Mutating a minibinder against an ABM domain-containing protein

Target, an ABM domain-containing protein: MTTISTPATIIIAGRVFLPPEQVRDYLADAQALYPIGEANPGARLISFGLDDEAAGVVTILEHFGSQEAQDRHFSHPDVVAFLTKWSPLMRNEVLKFDASNERNPTEA

Starting binder: SLKYKFSSSGAVYSEQFLQFLAYILQIALKDRGEDTDVEIIDEDGEPKFRFDDGTIMTTDEAIDYLFELLNQ

The predicted pose of the binder on its target:
């Protein structure tokens, strides 16, 4: 008997730190990335959240169904342009995780 | 914080961005049928991108090359 398990998915999560006066511009630019994620079936969640504007902190949470889905997202020209624009102004504390056993938080 | 202070454009790019750039270059080249590694090397305190064929690029050159690949 063979149990078929779901292949691991990918979570990218953490924080980006920017000059506080540029956080709103960063988030405005990030809005253009949501349609790109919606057009990619393997991009399950693309989220940029304001954490602390005065400290210049944005929370990043991204969920991809596979490495290929992640690659497809990050090779999109507009995503590359976004990251190239902001890279000199930002510091990130963002990590990548393999995820499995997806279930409601109330289940053991 | 940032480990590199120089590029030909005057921009300072973090080590994490340089690793991202190498990652995307490899994907873009593989999509075009070229399975090549892109290595970040240190030339006199400046990070450079070295390809399997021996080509070496600055960060600004690598960014320009990547957009050229993506627009084909």
């Amino acid at each position: 008997m063979t149990t078929i398990s779901t292949p691991a998915t990918i979570i990218i999560a953490g924080r980006v730190f920017l000059p506080p006066e540029q956080v709103r511009d960063y988030l405005a630019d990030a809005q253009a990335l949501y349609p790109i994620g919606e057009a990619n079936p393997g991009a399950r969640l693309i989220s940029f959240g304001l954490d602390d504007e005065a400290a210049g902190v944005v929370t990043i949470l991204e969920h991809f169904g596979s490495q290929e889905a992640q690659d497809r997202h990050f090779s999109h020209p507009d995503v590359v342009a976004f990251l190239t624009k902001w890279s000199p102004l930002m510091r990130n504390e963002v990590l990548k995780f393999d995820a499995s056993n997806e279930r409601n938080p109330t289940e053991a | 914080s940032l480990k590199y202070k120089f590029s030909s454009s005057g921009a300072v790019y973090s080590e994490q961005f340089l690793q991202f750039l190498a990652y995307i270059l490899q994907i873009a080249l593989k999509d075009r049928g070229e399975d090549t590694d892109v290595e970040i090397i240190d030339e006199d305190g400046e990070p450079k991108f070295r390809f399997d064929d021996g080509t070496i690029m600055t960060t600004d050159e690598a960014i320009d090359y990547l957009f050229e690949l993506l627009n084909q």

All structures and binding outcomes here are predictions from a modelled interface, not measurements.

Binder I40 has no steady target contact, while F67 rests against the target's V80 and A81. How do I40V and F67M affect the bound state?

Prediction: It is essentially unaltered. M67 touches target P77 and V80, and binder A11 and Y23 gain contacts, so methionine seems a workable substitute. The template, meaning the best design so far, remains the starting binder.

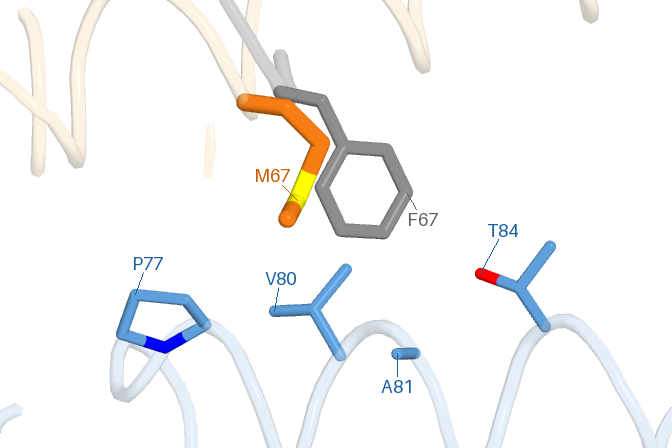
F67M beside target P77, V80, A81 and T84, with the old side chain gray, the new one orange and target residues blue. Throughout, dashed lines are the polar contacts of just the one model drawn; the discussion ignores those that don't recur across predictions.

Binder I24 touches target F74 and S75, I27 touches D71, and F67 covers V80 and A81. Is the I24F, I27M, F67H mutant predicted to bind more strongly?

Prediction: No, it appears to bind far more weakly, and cannot be placed reliably on the target. Crowding at position 24 or added polarity at 67 could be responsible.

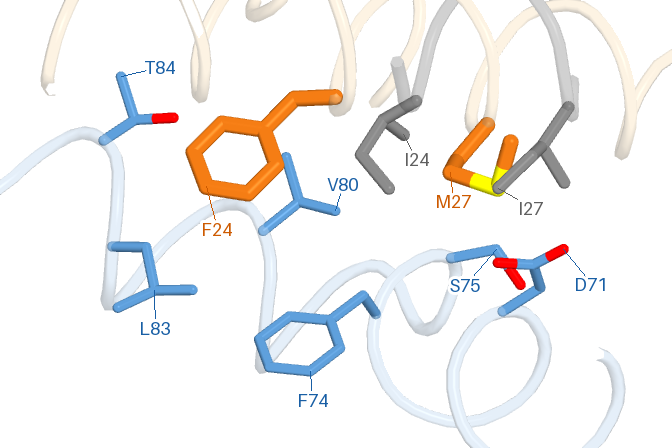
I24F and I27M near target D71, F74 and S75.

Binder F17 lies against target L83, T84 and S87, and F67 against V80 and A81. Are F17L and F67Y expected to make a weaker binder?

Prediction: Yes, a much weaker one, with no dependable bound structure. Leucine may cover too little surface, or tyrosine's hydroxyl may sit poorly on a nonpolar patch.

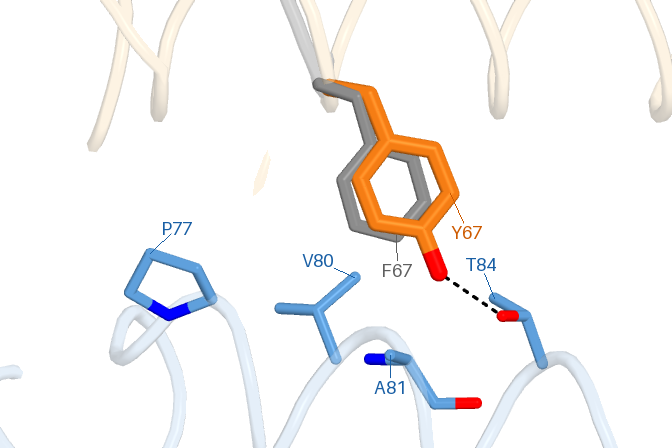
F67Y beside target P77, V80, A81 and T84.

Binder V12 grazes target P88, Q16 hydrogen-bonds to N92, and I27 touches D71. With V12L, Q16E and I27S, is modelled binding better or worse than the template's?

Prediction: Worse; binding drops and the placement becomes uncertain. Glutamate lacks glutamine's hydrogen-bond donor and serine offers little packing surface, either of which might matter.

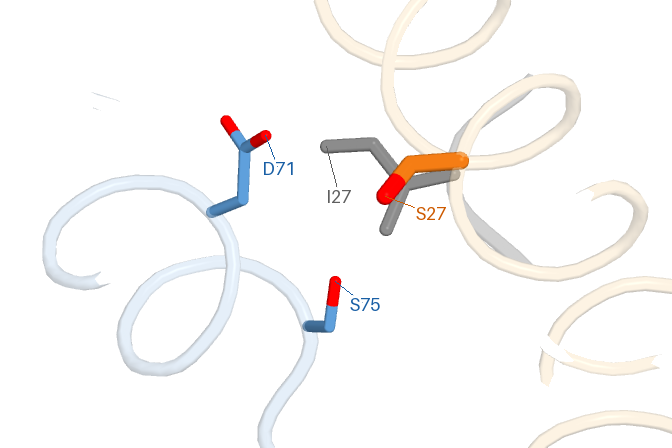
I27S beside target D71 and S75.

Binder Y23 hydrogen-bonds to target Q70 and D71 and leans on F74, while I24 meets F74 and S75. What do Y23M and I24A do to computed binding strength?

Prediction: It decreases sharply, leaving no trustworthy contacts to inspect. Removing a ring, its hydroxyl and most of the neighbouring side chain probably strips too much from the binder's first helix.

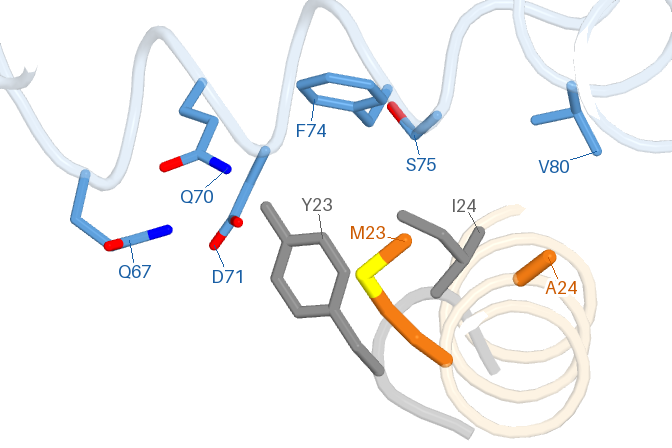
Y23M and I24A near target Q70, D71, F74 and S75.

Binder Q16 hydrogen-bonds to target N92, and L66 touches target V80. How do Q16N and L66A affect the bound state?

Prediction: It is about as stable as before, and the template stays. N16 keeps the hydrogen bond, A66 loses steady contact, and binder L70 picks up target S75. A shorter amide apparently serves at 16, and L66 looks dispensable in this combination.

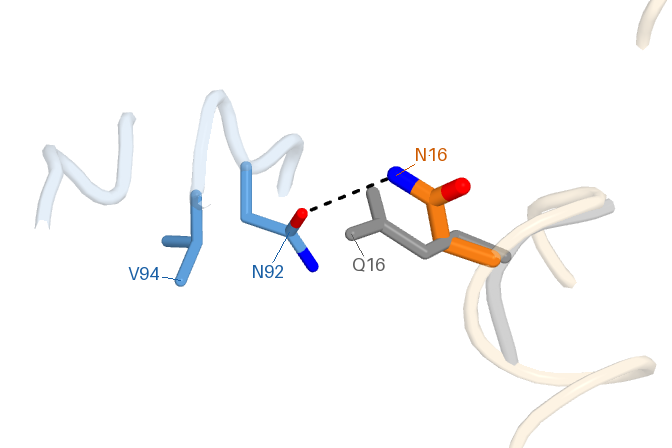
Q16N beside target N92 and V94.

Binder Y4 makes no lasting contact, Y23 engages target Q70, D71 and F74, and I24 meets F74 and S75. Is the Y4H, Y23H, I24V mutant predicted to bind more strongly?

Prediction: Yes, it appears to, and it becomes the template. H23 keeps a hydrogen bond to target D71, V24 touches S75, and binder A11 gains contact with target P88. Valine may fit more comfortably, but the reduced contacts at 23 and 24 do not explain the gain.

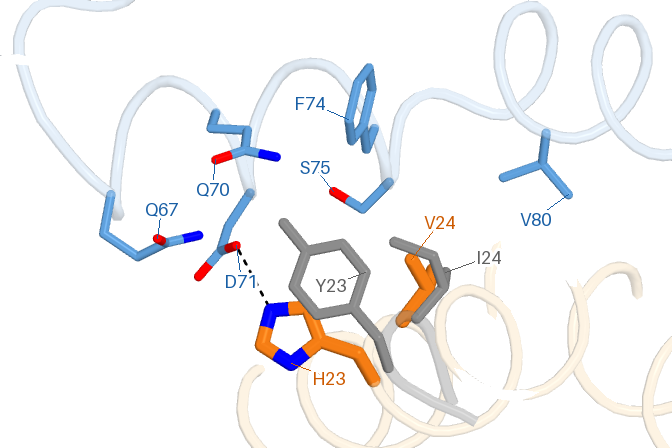
Y23H and I24V near target Q70, D71, F74 and S75.

Binder Y13 rests on target P88, F17 on L83, T84 and S87, and F67 on V80 and A81. Are Y13F, F17L and F67I expected to weaken binding?

Prediction: Yes, greatly, and no clear docking emerges. F17L again features in a large loss, hinting that the ring matters, though the other mutations may contribute.

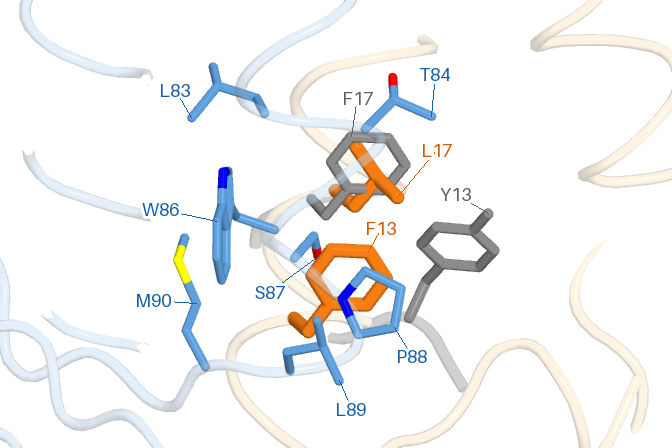
Y13F and F17L, overlaid on the earlier design's pose, near target L83, T84, S87 and P88.

Binder A11 touches target P88, and V24 touches target S75. With A11L and V24K, is modelled binding better or worse?

Prediction: Far worse; binding drops and the complex is poorly defined. Both side chains grow and lysine adds a charge, so crowding or the cost of burying that charge is plausible.

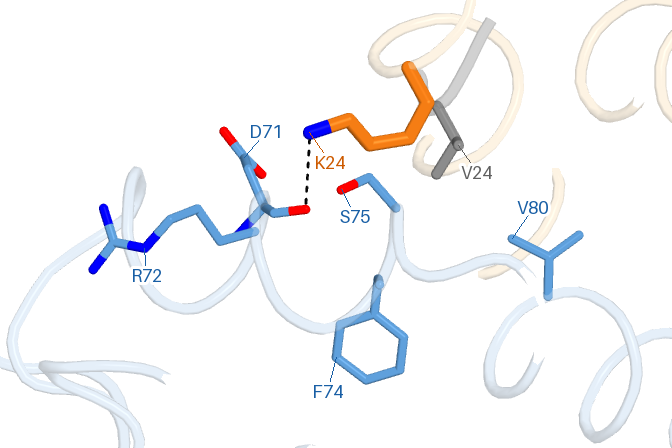
V24K near target D71, R72, F74 and S75.

Binder F17 covers target L83, T84 and S87, while H23 hydrogen-bonds to target D71. What do F17L and H23E do to computed binding strength?

Prediction: It falls steeply, with no reliable bound arrangement. Glutamate would likely repel the target's D71, on top of any cost of losing the ring at 17.

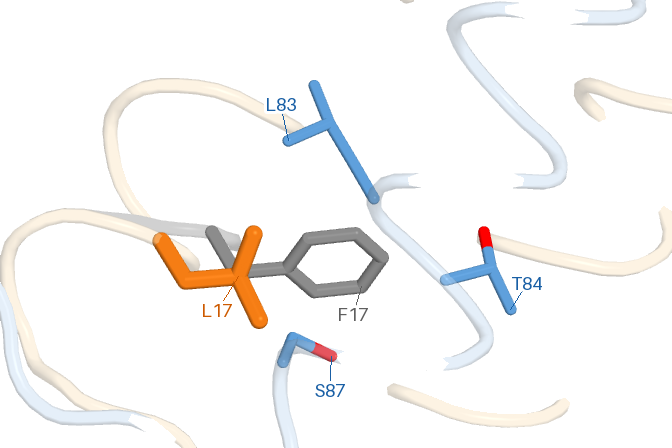
F17L beside target L83, T84 and S87.

Binder A11 meets target P88, F17 meets L83, T84 and S87, and F20 sits against F74, V80 and L83. How do A11G, F17Y and F20R affect the bound state?

Prediction: It is strongly destabilised, and its geometry is uncertain. Charged arginine on a hydrophobic patch is a likely cause, although a looser loop or the added hydroxyl could also hurt.

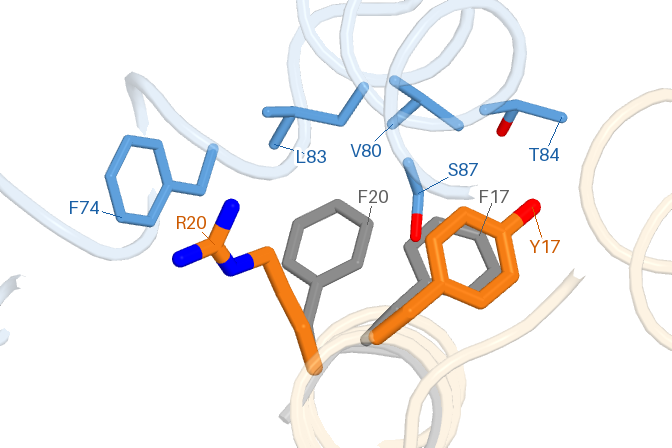
F17Y and F20R, overlaid on the earlier design's pose, near target F74, V80, L83, T84 and S87.

Binder V12 brushes target P88, Q16 hydrogen-bonds to N92, and I63 contacts T84. Is the V12F, Q16R, I63R mutant predicted to bind more strongly?

Prediction: No, it appears far weaker and finds no convincing position. Long, charged arginines may be poor replacements for a neutral amide and a compact hydrophobic group, and F12 adds further bulk.

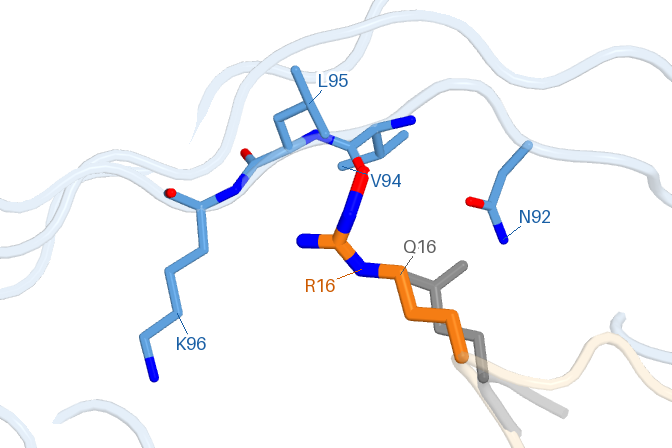
Q16R near target N92, V94, L95 and K96.

On the binder's second helix, I63 touches target T84, L66 touches V80, and L70 spans P77 and V80. Are I63L, L66V and L70T expected to make a weaker binder?

Prediction: Yes, a weaker one. L63 and V66 keep their partners, but T70 retains only target P77. The shorter, more polar threonine may leave target V80 less well covered.

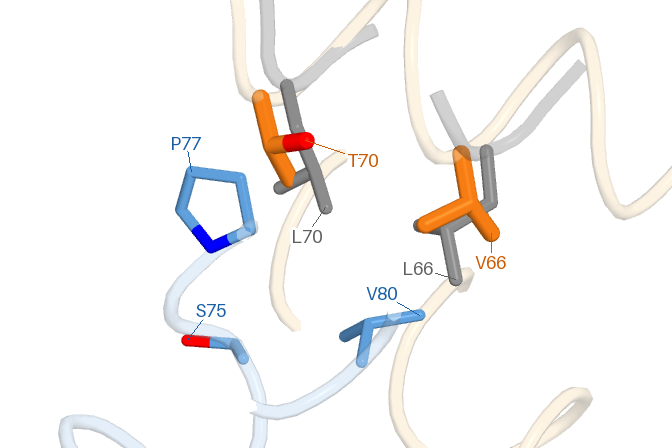
L70T and L66V beside target S75, P77 and V80.

Binder K5 has no steady target partner, and H23 hydrogen-bonds to target D71. With K5R and H23Y, is modelled binding better or worse?

Prediction: Better; binding improves and both mutations enter the template. The restored Y23 hydrogen-bonds to target Q70 and D71 and lies against D71 and F74. That reach probably explains the gain, and suggests the earlier Y23H mutant improved despite that histidine.

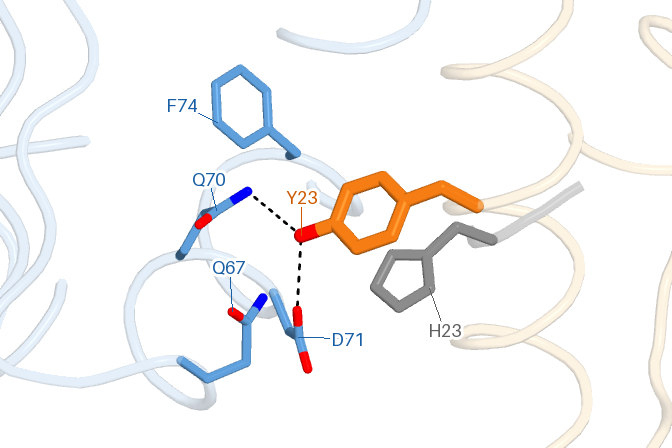
H23Y beside target Q67, Q70, D71 and F74.

Binder K3 makes no persistent contact, while I27 leans on target D71. What do K3N and I27V do to computed binding strength?

Prediction: It increases, and this mutant becomes the template. V27 still touches target D71 and N3 has no steady partner, so the contacts leave the improvement unexplained.

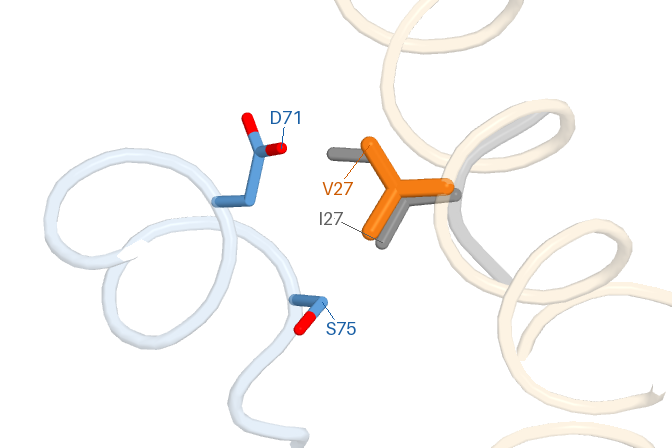
I27V beside target D71 and S75.

Binder I63 contacts target T84, and L70 covers target S75, P77 and V80. How do I63K and L70M affect the bound state?

Prediction: It is greatly destabilised. K63 only skims T84, while M70 keeps P77 and V80. Binder F20 gains target V80, but L66 and F67 lose it, and V24 loses target F74. The mutations may shift how the second helix sits.

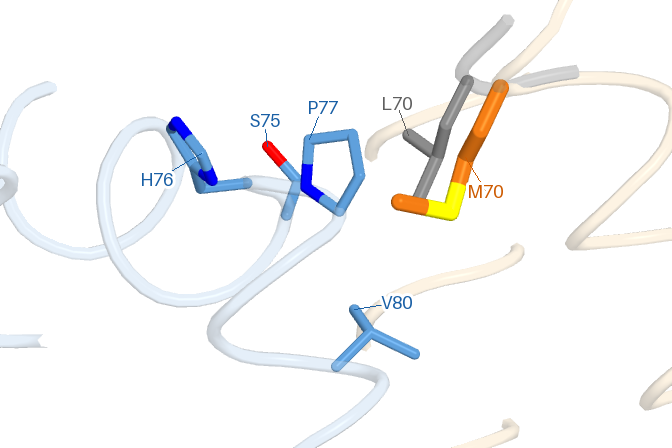
L70M beside target S75, H76, P77 and V80.

Binder loop residues D37 and T58 have no steady target contacts. Is the D37K, T58D mutant predicted to bind more strongly?

Prediction: No, it appears comparable, and the template stays. Neither new side chain engages the target, which probably explains the tolerance. Binder H4 and S14 gain contacts around target S87 without evident benefit.

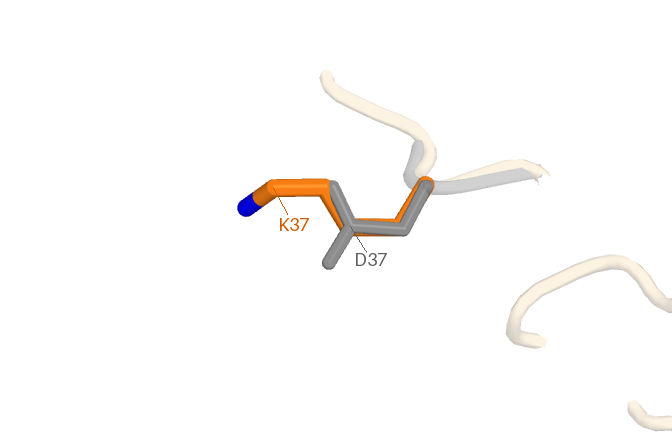
D37K, with no target residue close enough to draw.

Binder S14 grazes target S87, and F67 covers target P77, V80 and A81. Are S14H and F67R expected to weaken binding?

Prediction: Yes, binding weakens. H14 reaches target R91, but R67 merely brushes T84. The lost hydrophobic packing likely outweighs the new loop contact.

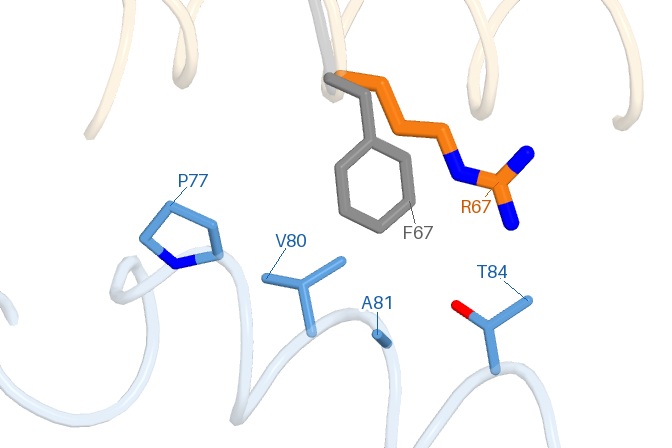
F67R beside target P77, V80, A81 and T84.

Binder F20 meets target F74 and L83, F67 meets P77, V80 and A81, and L70 meets S75, P77 and V80. With F20R, F67Y and L70F, is modelled binding better or worse?

Prediction: Much worse; binding drops and no credible placement remains. Arginine again faces a hydrophobic patch, and the larger side chains at 67 and 70 may add crowding.

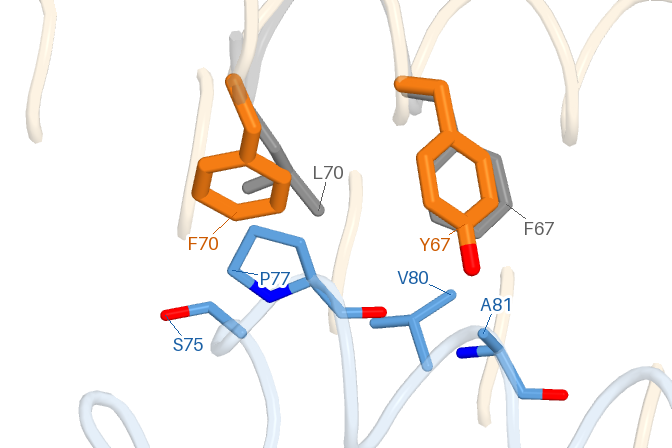
F67Y and L70F, overlaid on the earlier design's pose, near target S75, P77, V80 and A81.

The best design overall carries K3N, Y4H, K5R, I24V and I27V, and is predicted to bind far better than the start, with a confidently modelled interface.

Final binder: SLNHRFSSSGAVYSEQFLQFLAYVLQVALKDRGEDTDVEIIDEDGEPKFRFDDGTIMTTDEAIDYLFELLNQ

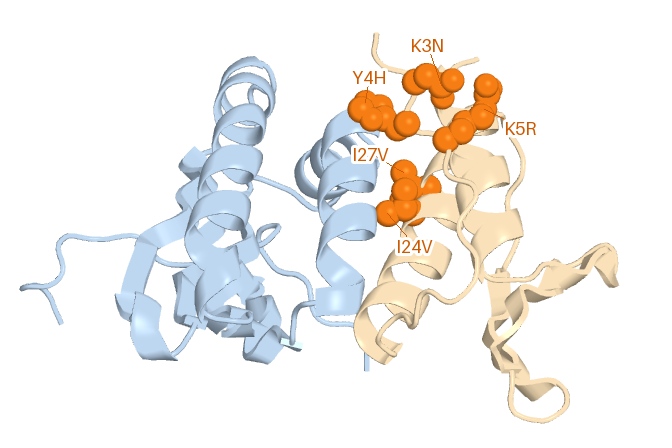
The whole final complex, with the target pale blue, the binder pale orange and side chains that differ from the start as orange spheres.

Against this target, the predictions favor an aromatic face on the binder's first helix: F17 against target L83, T84 and S87, F20 against F74 and L83, and Y23 hydrogen-bonding to Q70 and D71. Valines suit binder positions 24 and 27, though both arrived with other mutations and cannot take sole credit. A neutral amide at 16 fits beside target N92, and binder Y13 rests on target P88.

On the second helix, the predictions favor hydrophobic I63, F67 and L70 over target P77, V80, A81 and T84, with methionine tolerated at 67 and alanine at 66. They disfavor mutants that put charge at binder positions 16, 20, 23, 24, 63 or 67, replace F17, enlarge residue 24, or add polarity at 67 or 70.